# Designing a minibinder against a Phaseolus S-protein homolog

A histidine on a β-strand, with hydrophobic side chains on one side and acidic ones on the other, is the most distinctive residue of this site on the target, an S-protein homolog from Phaseolus. The starting design is a 68-residue minibinder with two helices joined by a loop.

Target sequence: MSVTVKKFFLLFLLVQPSTSISFGPKITVVVQNGLQGGRDMLLHCESADDDLGVQLIHPNNSFQWKFQNNVFGRTLFHCSFQWESVLHKFVIYKTSRDHNTCHICNWIVKEDGPCLIFSGRTDCYNWNSLEER

Starting binder sequence: QQQQQQQQQLKKLEQWYISALKFLKKQANKKGSKKKKKYKKKQIIKIMKKLQEEFKKKKKQQQQKQQQ

Computed backbone of the complex, before any changes:
């Protein structure tokens, strides 16, 4: 059983022997291959605790995963993106940047950088930004 | 000039395949326990085989387009 505790749900556990409630927002990260020209993309994402494995993502297809944002720590997923002879790296999820922006974080990867889509809005990042390496 | 364009497309497919193999080898060599390293290699070999089959299919499709 995954162990995550939140204060005001402890009352529901008083009748159980020694369980903890998994509590906190579930985060979904979606990474879509938005490359033009029918190009395939290799994606490898990992955090300190999880290695999501290498994924082959065909044009317009997506890879997604879910995690609970640890309220006692910071969560960071960094990814490598490879297509043709191009290799880029980007921090695709970072609690300090993203926890107030999206719980379903939809990214579309373009040649110039990944773009985050939320609430009818698109925020694009540049691969060469030092802040987001 | 049709032959030259077709040779360029095949060269691009080869370069993608070579670059993808380099990427996969780099991911396989990341530090980890002996057990995790063996598991990562098995996953990476599976992806390499998939890429090889897709490369063969795309190469065949490119050649068939030239004949039609």

That histidine, target His44, hydrogen-bonds to binder Gln27. The target's Leu42, Val54, Leu56 and Leu87 provide hydrophobic surface, while its Asp40, Glu46 and Asp51 provide negative charge.

Every structure and outcome here is a computed prediction, with no binding experiment behind it. Each variant makes one substitution in the running best binder, initially the starting design. Residues belong to the binder unless identified as the target's.

## 1. Asparagine in place of Ser19

With asparagine in place of Ser19, predicted binding is greatly weakened relative to the running best. The serine, in helix 1, hydrogen-bonds to the backbone of target Glu84, whereas the variant has no reliable placement on the target. The larger amide may not fit here.

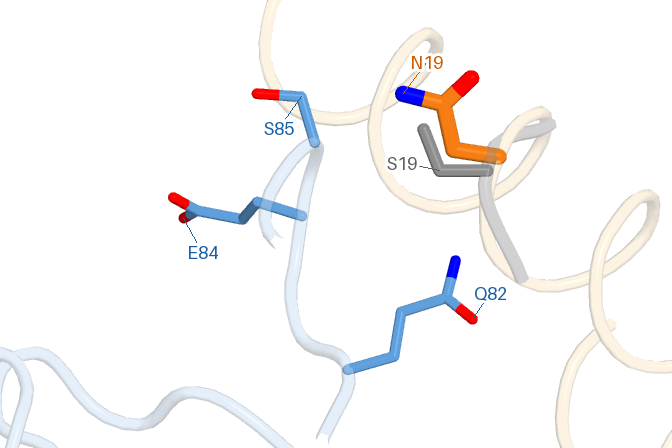
Asparagine (orange) in place of Ser19 (gray), with target Gln82, Glu84 and Ser85 in blue. Each close-up shows one of several predicted models, with close polar atoms joined by dashes; the discussion ignores those that don't recur across predictions.

## 2. Arginine in place of Lys50

The effect of arginine in place of Lys50 on predicted binding is strongly detrimental. The lysine, in helix 2, rests against target Leu56. Arginine keeps the charge yet leaves the binding mode uncertain, suggesting that positive charge alone is not enough.

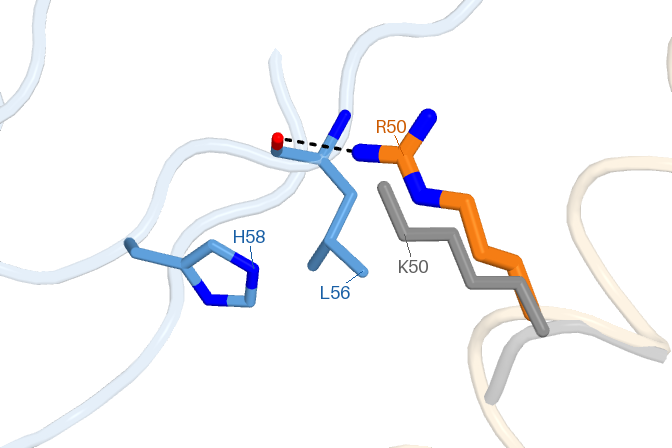
Arginine in place of Lys50, near target Leu56 and His58.

## 3. Glutamine in place of Lys56

The variant with glutamine in place of Lys56 is predicted to be a much weaker binder than the running best. This helix 2 lysine has no consistent target partner and the variant has no dependable pose, so contacts do not explain the loss.

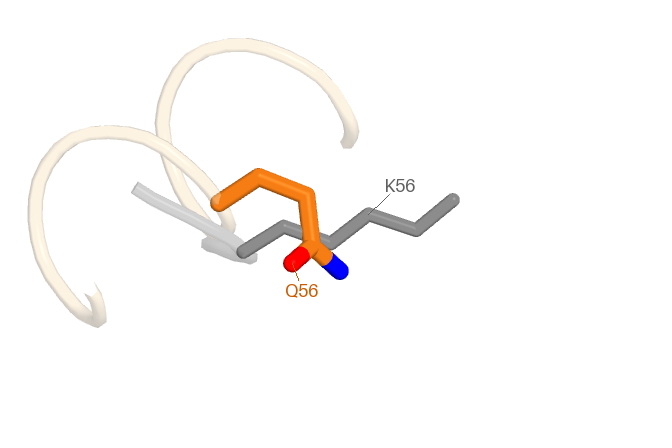
Glutamine in place of Lys56, with no target residue close enough to draw.

## 4. Glutamine in place of Lys30

With glutamine in place of Lys30, the design is expected to bind far more loosely. The loop lysine forms a salt bridge with target Glu46, which a neutral amide cannot reproduce. The whole complex becomes uncertain, however, so this does not establish that the bridge is essential.

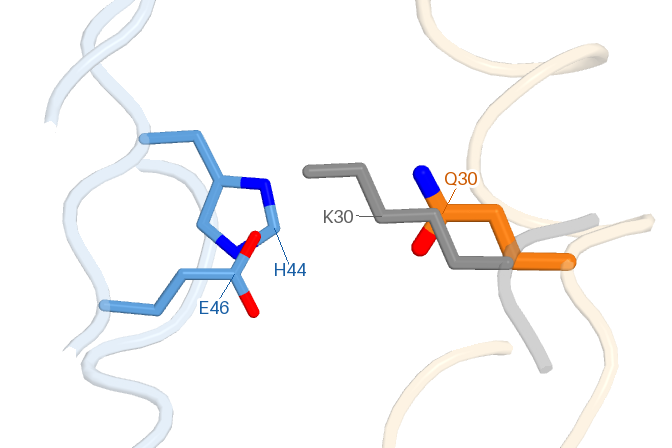
Glutamine in place of Lys30, overlaid on the earlier pose beside target His44 and Glu46.

## 5. Tryptophan in place of Phe23

Tryptophan in place of Phe23 sharply reduces modelled target engagement. From helix 1, the phenyl ring nestles among target Leu42, Ser80, Gln82 and Leu87. No convincing arrangement emerges with tryptophan, perhaps because its double ring is too large for that space.

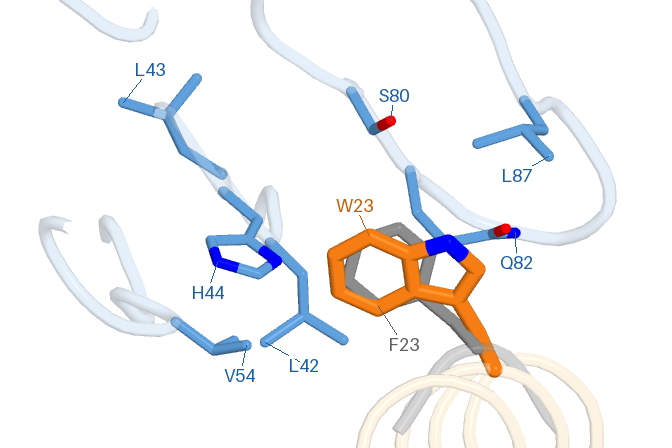
Tryptophan in place of Phe23, overlaid on the earlier pose among target residues including Leu42, Ser80, Gln82 and Leu87.

## 6. Phenylalanine in place of Lys50

As far as predicted binding goes, phenylalanine in place of Lys50 is highly detrimental. A hydrophobic ring might seem a good match for target Leu56, but the variant finds no settled position. Lysine's slim, flexible chain may suit that contact better.

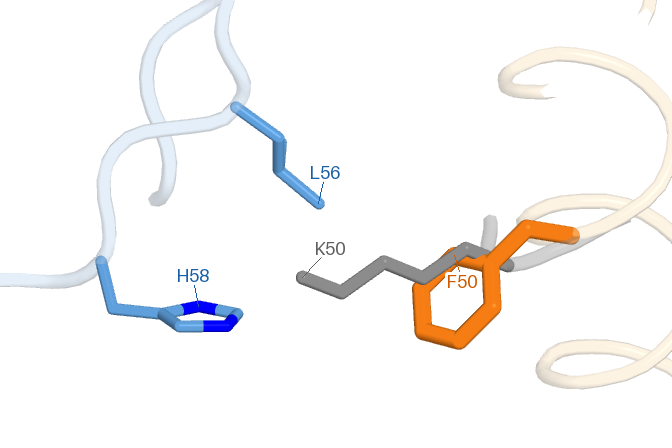
Phenylalanine in place of Lys50, near target Leu56 and His58.

## 7. Glutamate in place of Lys26

With glutamate in place of Lys26, computed binding is greatly weakened. This helix 1 lysine only grazes target Leu87, and the variant's contacts are uncertain. Reversing the charge near an acidic site is a plausible cause, though no specific contact shows it.

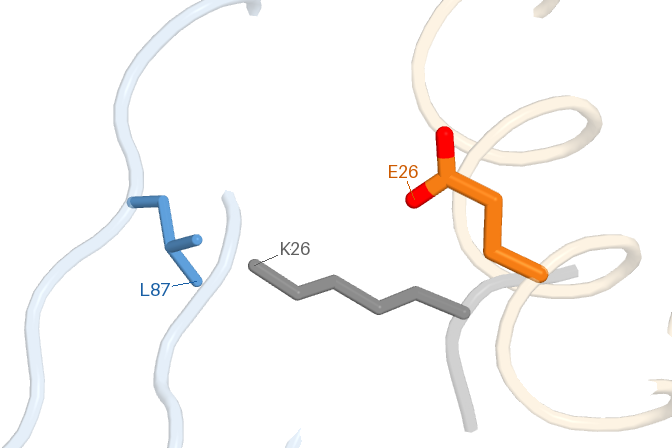
Glutamate in place of Lys26, overlaid on the earlier pose beside target Leu87.

## 8. Asparagine in place of Glu54

The effect of asparagine in place of Glu54 on predicted binding is strongly unfavorable. The glutamate, in helix 2, lies close to the like charge of target Asp40, so neutralizing it looks helpful. Instead the binder loses its defined placement, a result the contacts leave unexplained.

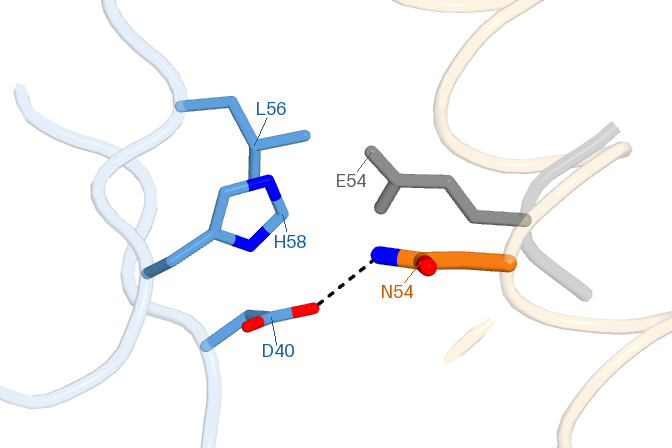
Asparagine in place of Glu54, near target Asp40, Leu56 and His58.

## 9. Isoleucine in place of Lys40

The variant with isoleucine in place of Lys40 is modelled as a much weaker binder. The helix 2 lysine forms a salt bridge with target Asp51, while the variant cannot be placed reliably. A short, nonpolar side chain probably offers little to this acidic loop.

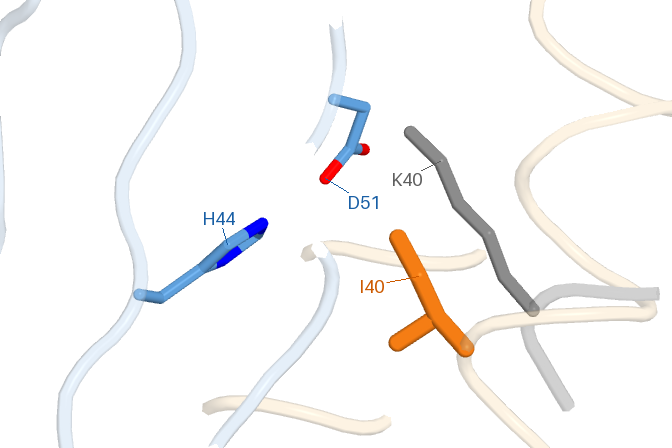
Isoleucine in place of Lys40, overlaid on the earlier pose beside target His44 and Asp51.

## 10. Aspartate in place of Gln43

With aspartate in place of Gln43, the design is predicted to bind far more loosely. The glutamine, in helix 2, just brushes target Gly53, and the variant yields no trustworthy complex. Negative charge may be unwelcome near the target's run of Asp49, Asp50 and Asp51.

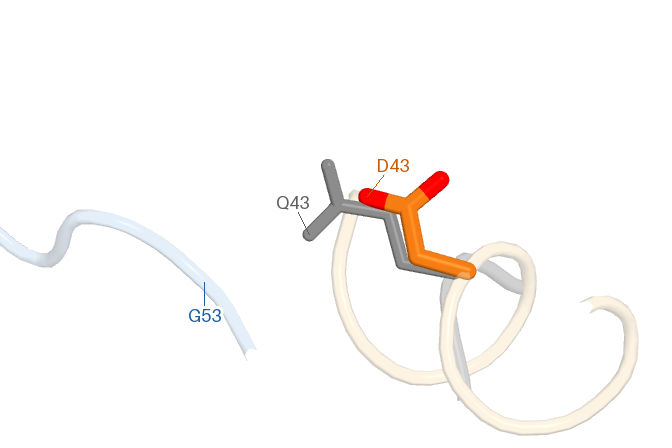
Aspartate in place of Gln43, overlaid on the earlier pose beside target Gly53.

## 11. Threonine in place of Trp16

Threonine in place of Trp16 sharply reduces computed target engagement. The helix 1 tryptophan spreads across target Asp40, Leu42, Gln82, Trp83 and Glu84. Threonine is too small to cover that surface, which likely explains why the variant has no clear binding mode.

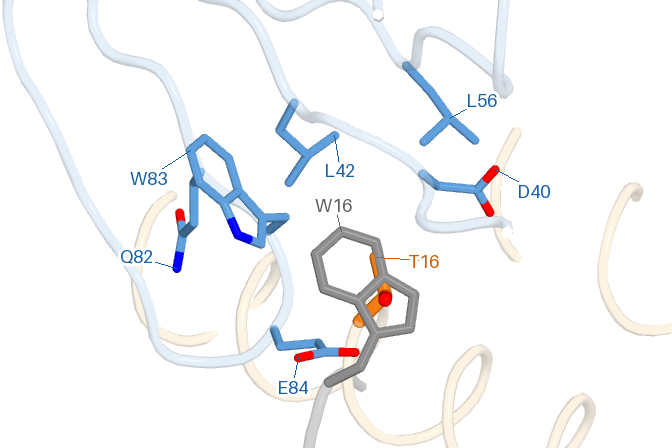
Threonine in place of Trp16, among target Asp40, Leu42, Leu56, Gln82, Trp83 and Glu84.

## 12. Glutamine in place of Ser19

For predicted binding, glutamine in place of Ser19 is highly detrimental. Serine's hydrogen bond to the backbone of target Glu84 gives way to an uncertain interface. As with asparagine, the side chain may need more room than is available.

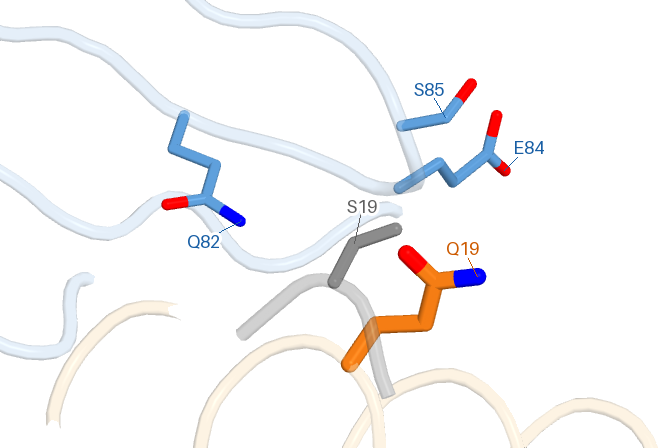
Glutamine in place of Ser19, near target Gln82, Glu84 and Ser85.

## 13. Arginine in place of Ile47

With arginine in place of Ile47, modelled binding is greatly weakened. The isoleucine, in helix 2, makes a hydrophobic contact with target Val54. The variant has no credible pose, possibly because a long, charged side chain is costly to bury there.

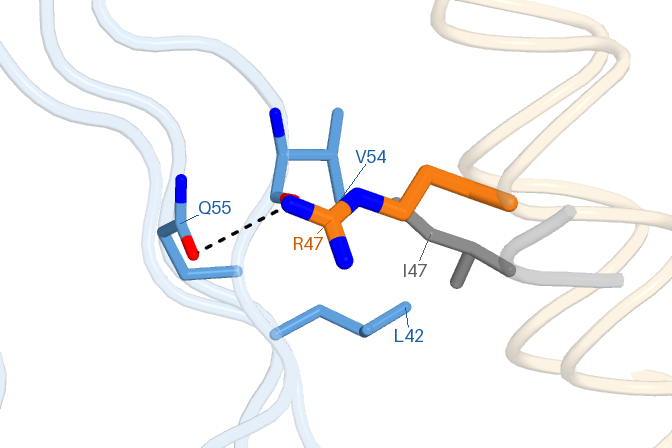
Arginine in place of Ile47, near target Leu42, Val54 and Gln55.

## 14. Alanine in place of Ser19

The effect of alanine in place of Ser19 on predicted binding is favorable. Alanine gives up the backbone hydrogen bond and only lightly touches target Gln82, Glu84 and Ser85. Its small size and strong helix preference may be worth more than that bond. This variant becomes the running best.

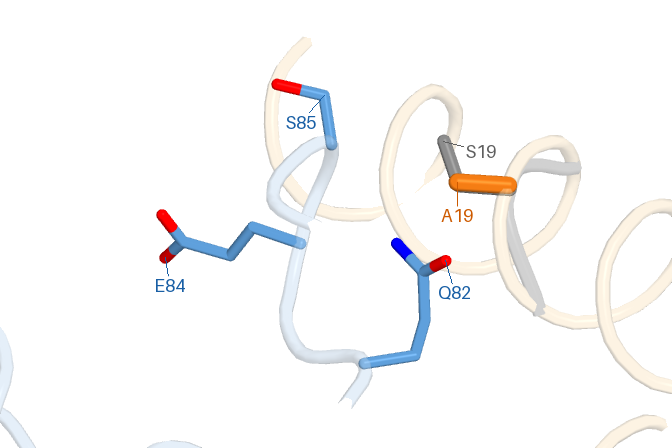
Alanine in place of Ser19, near target Gln82, Glu84 and Ser85.

## 15. Asparagine in place of Gln43

The variant with asparagine in place of Gln43 is predicted to be a stronger binder than the running best. In the Ala19 design, the glutamine lies against target Gly53. Asparagine keeps that contact, adds one with target Val54 and hydrogen-bonds to the valine's backbone, although Leu24 loses contact with target Leu42.

The shorter amide seems well placed to meet the backbone. Aspartate has a similar size but is charged and lacks the amide's hydrogen-bond donor, which may explain their different outcomes. Asn43 is carried forward with Ala19.

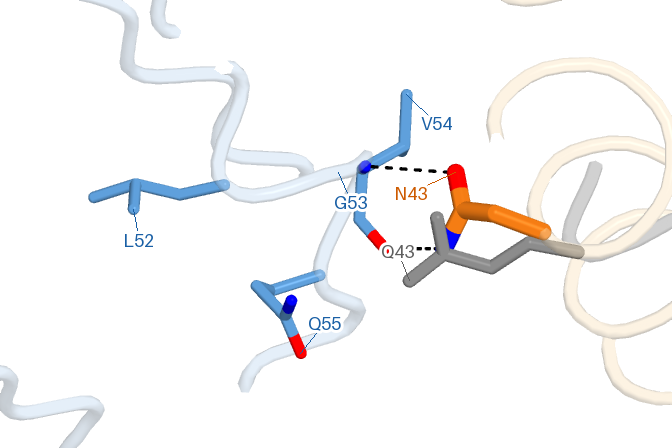
Asparagine in place of Gln43, near target Leu52, Gly53, Val54 and Gln55.

## 16. Arginine in place of Ala19

With arginine in place of Ala19, the design is expected to bind far more loosely. Arginine, like alanine, merely skims target Gln82, Glu84 and Ser85. Elsewhere, Phe23 parts from target Val54 and Lys50 from target Leu56, suggesting that bulk here shifts the binder. Alanine stays.

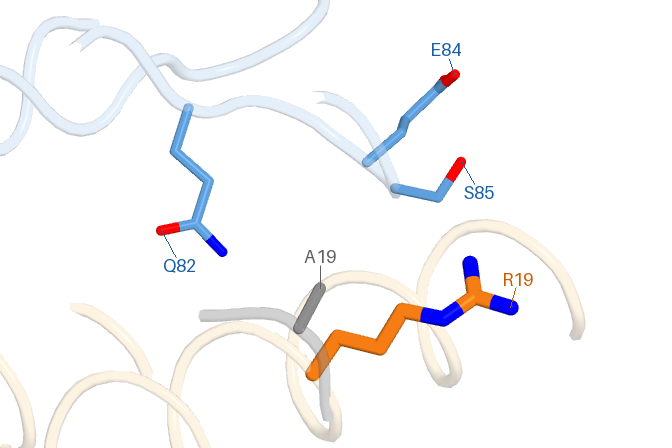
Arginine in place of Ala19, near target Gln82, Glu84 and Ser85.

## 17. Tyrosine in place of Lys50

Tyrosine in place of Lys50 reduces modelled target engagement relative to the running best. The ring keeps the contact with target Leu56 and adds target His58, while Leu24 regains target Leu42. However, Trp16 loses target Asp40, Phe23 loses target Val54 and Asn43 loses target Gly53. Accommodating the ring appears to cost more than it gains, and lysine is retained.

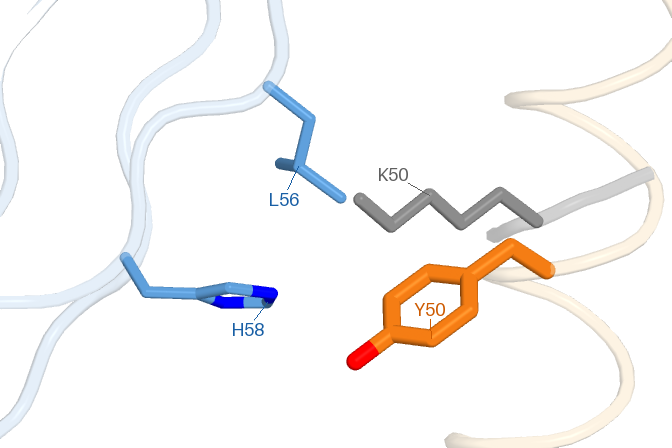
Tyrosine in place of Lys50, near target Leu56 and His58.

## 18. Glutamine in place of Lys30

As far as predicted binding goes, glutamine in place of Lys30 is now roughly neutral. The salt bridge gives way to faint contact with target His44 and Glu46, and Ile44 separates from target Val54. The same substitution is far more damaging in variant 4, so the design with Ala19 and Asn43 may depend less on this bridge. The running best keeps Lys30.

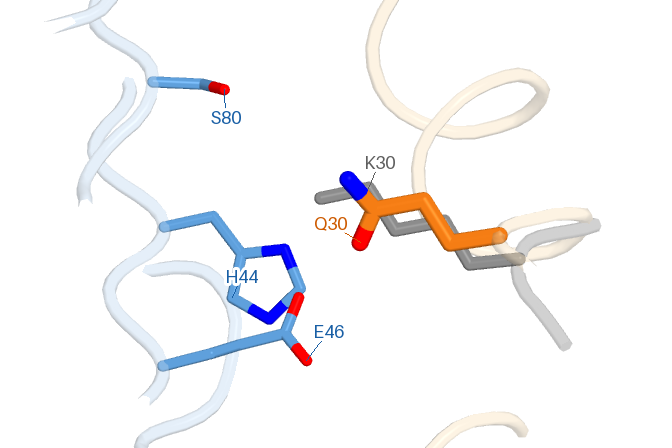
Glutamine in place of Lys30, near target His44, Glu46 and Ser80.

## 19. Arginine in place of Lys40

With arginine in place of Lys40, predicted binding is improved relative to the running best. By this stage the lysine scarcely reaches target Asp51, whereas arginine forms salt bridges with both target Glu46 and Asp51. Its broad guanidinium group probably helps it span the two carboxylates.

Nearby, Lys36 gains a salt bridge with target Glu46, a hydrogen bond to the backbone of target Ser47 and contact with target Asp50. Ile44 loses contact with target Val54. Arg40 is kept.

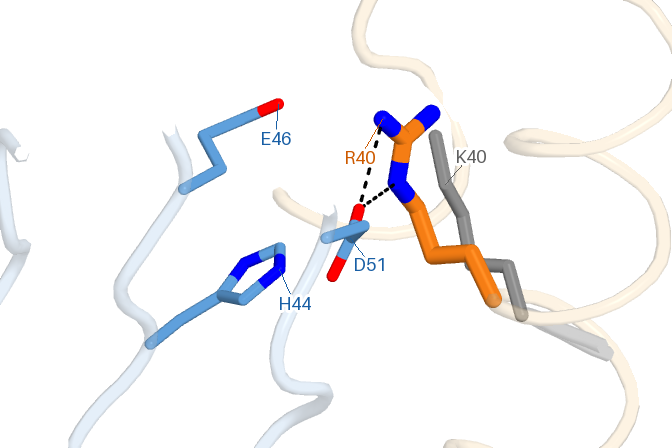
Arginine in place of Lys40, near target His44, Glu46 and Asp51.

## The resulting design

The overall best combines Ala19, Asn43 and Arg40. It is predicted to bind far better than the starting design, and its interface is modelled with confidence.

Final binder sequence: QQQQQQQQQLKKLEQWYIAALKFLKKQANKKGSKKKKKYRKKNIIKIMKKLQEEFKKKKKQQQQKQQQ

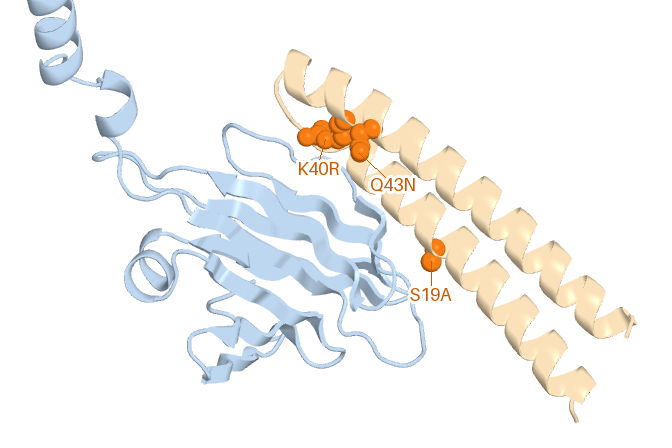
The final complex, with the target pale blue, the binder pale orange and the side chains that differ from the start as orange spheres.

## What this target wants from a binder

The predictions favor a hydrophobic core of Trp16 and Phe23 around target Leu42 and Gln82, with Ile47 on target Val54. Leu24 and Leu51 extend this core, though neither is varied here.

They also favor neutral amides for hydrogen bonding: Asn43 to the backbone of target Val54, alongside the untested Gln27 to target His44. Positive side chains suit the acidic edge, notably Arg40, accompanied by Lys36, at target Glu46 and Asp51. Lys58 pairs with target Asp40, while the Lys30 bridge appears dispensable in at least one background. Position 19 does best with a small alanine, and position 50 with lysine.

The predictions argue against bulk at position 19, a small residue at 16, a larger ring at 23, isoleucine at 40, arginine at 47, arginine or aromatic rings at 50, and acids at 26 or 43. They also favor keeping Glu54 and Lys56. Most of these penalties come from the starting design, which seems easily unsettled, so they may not hold in every background.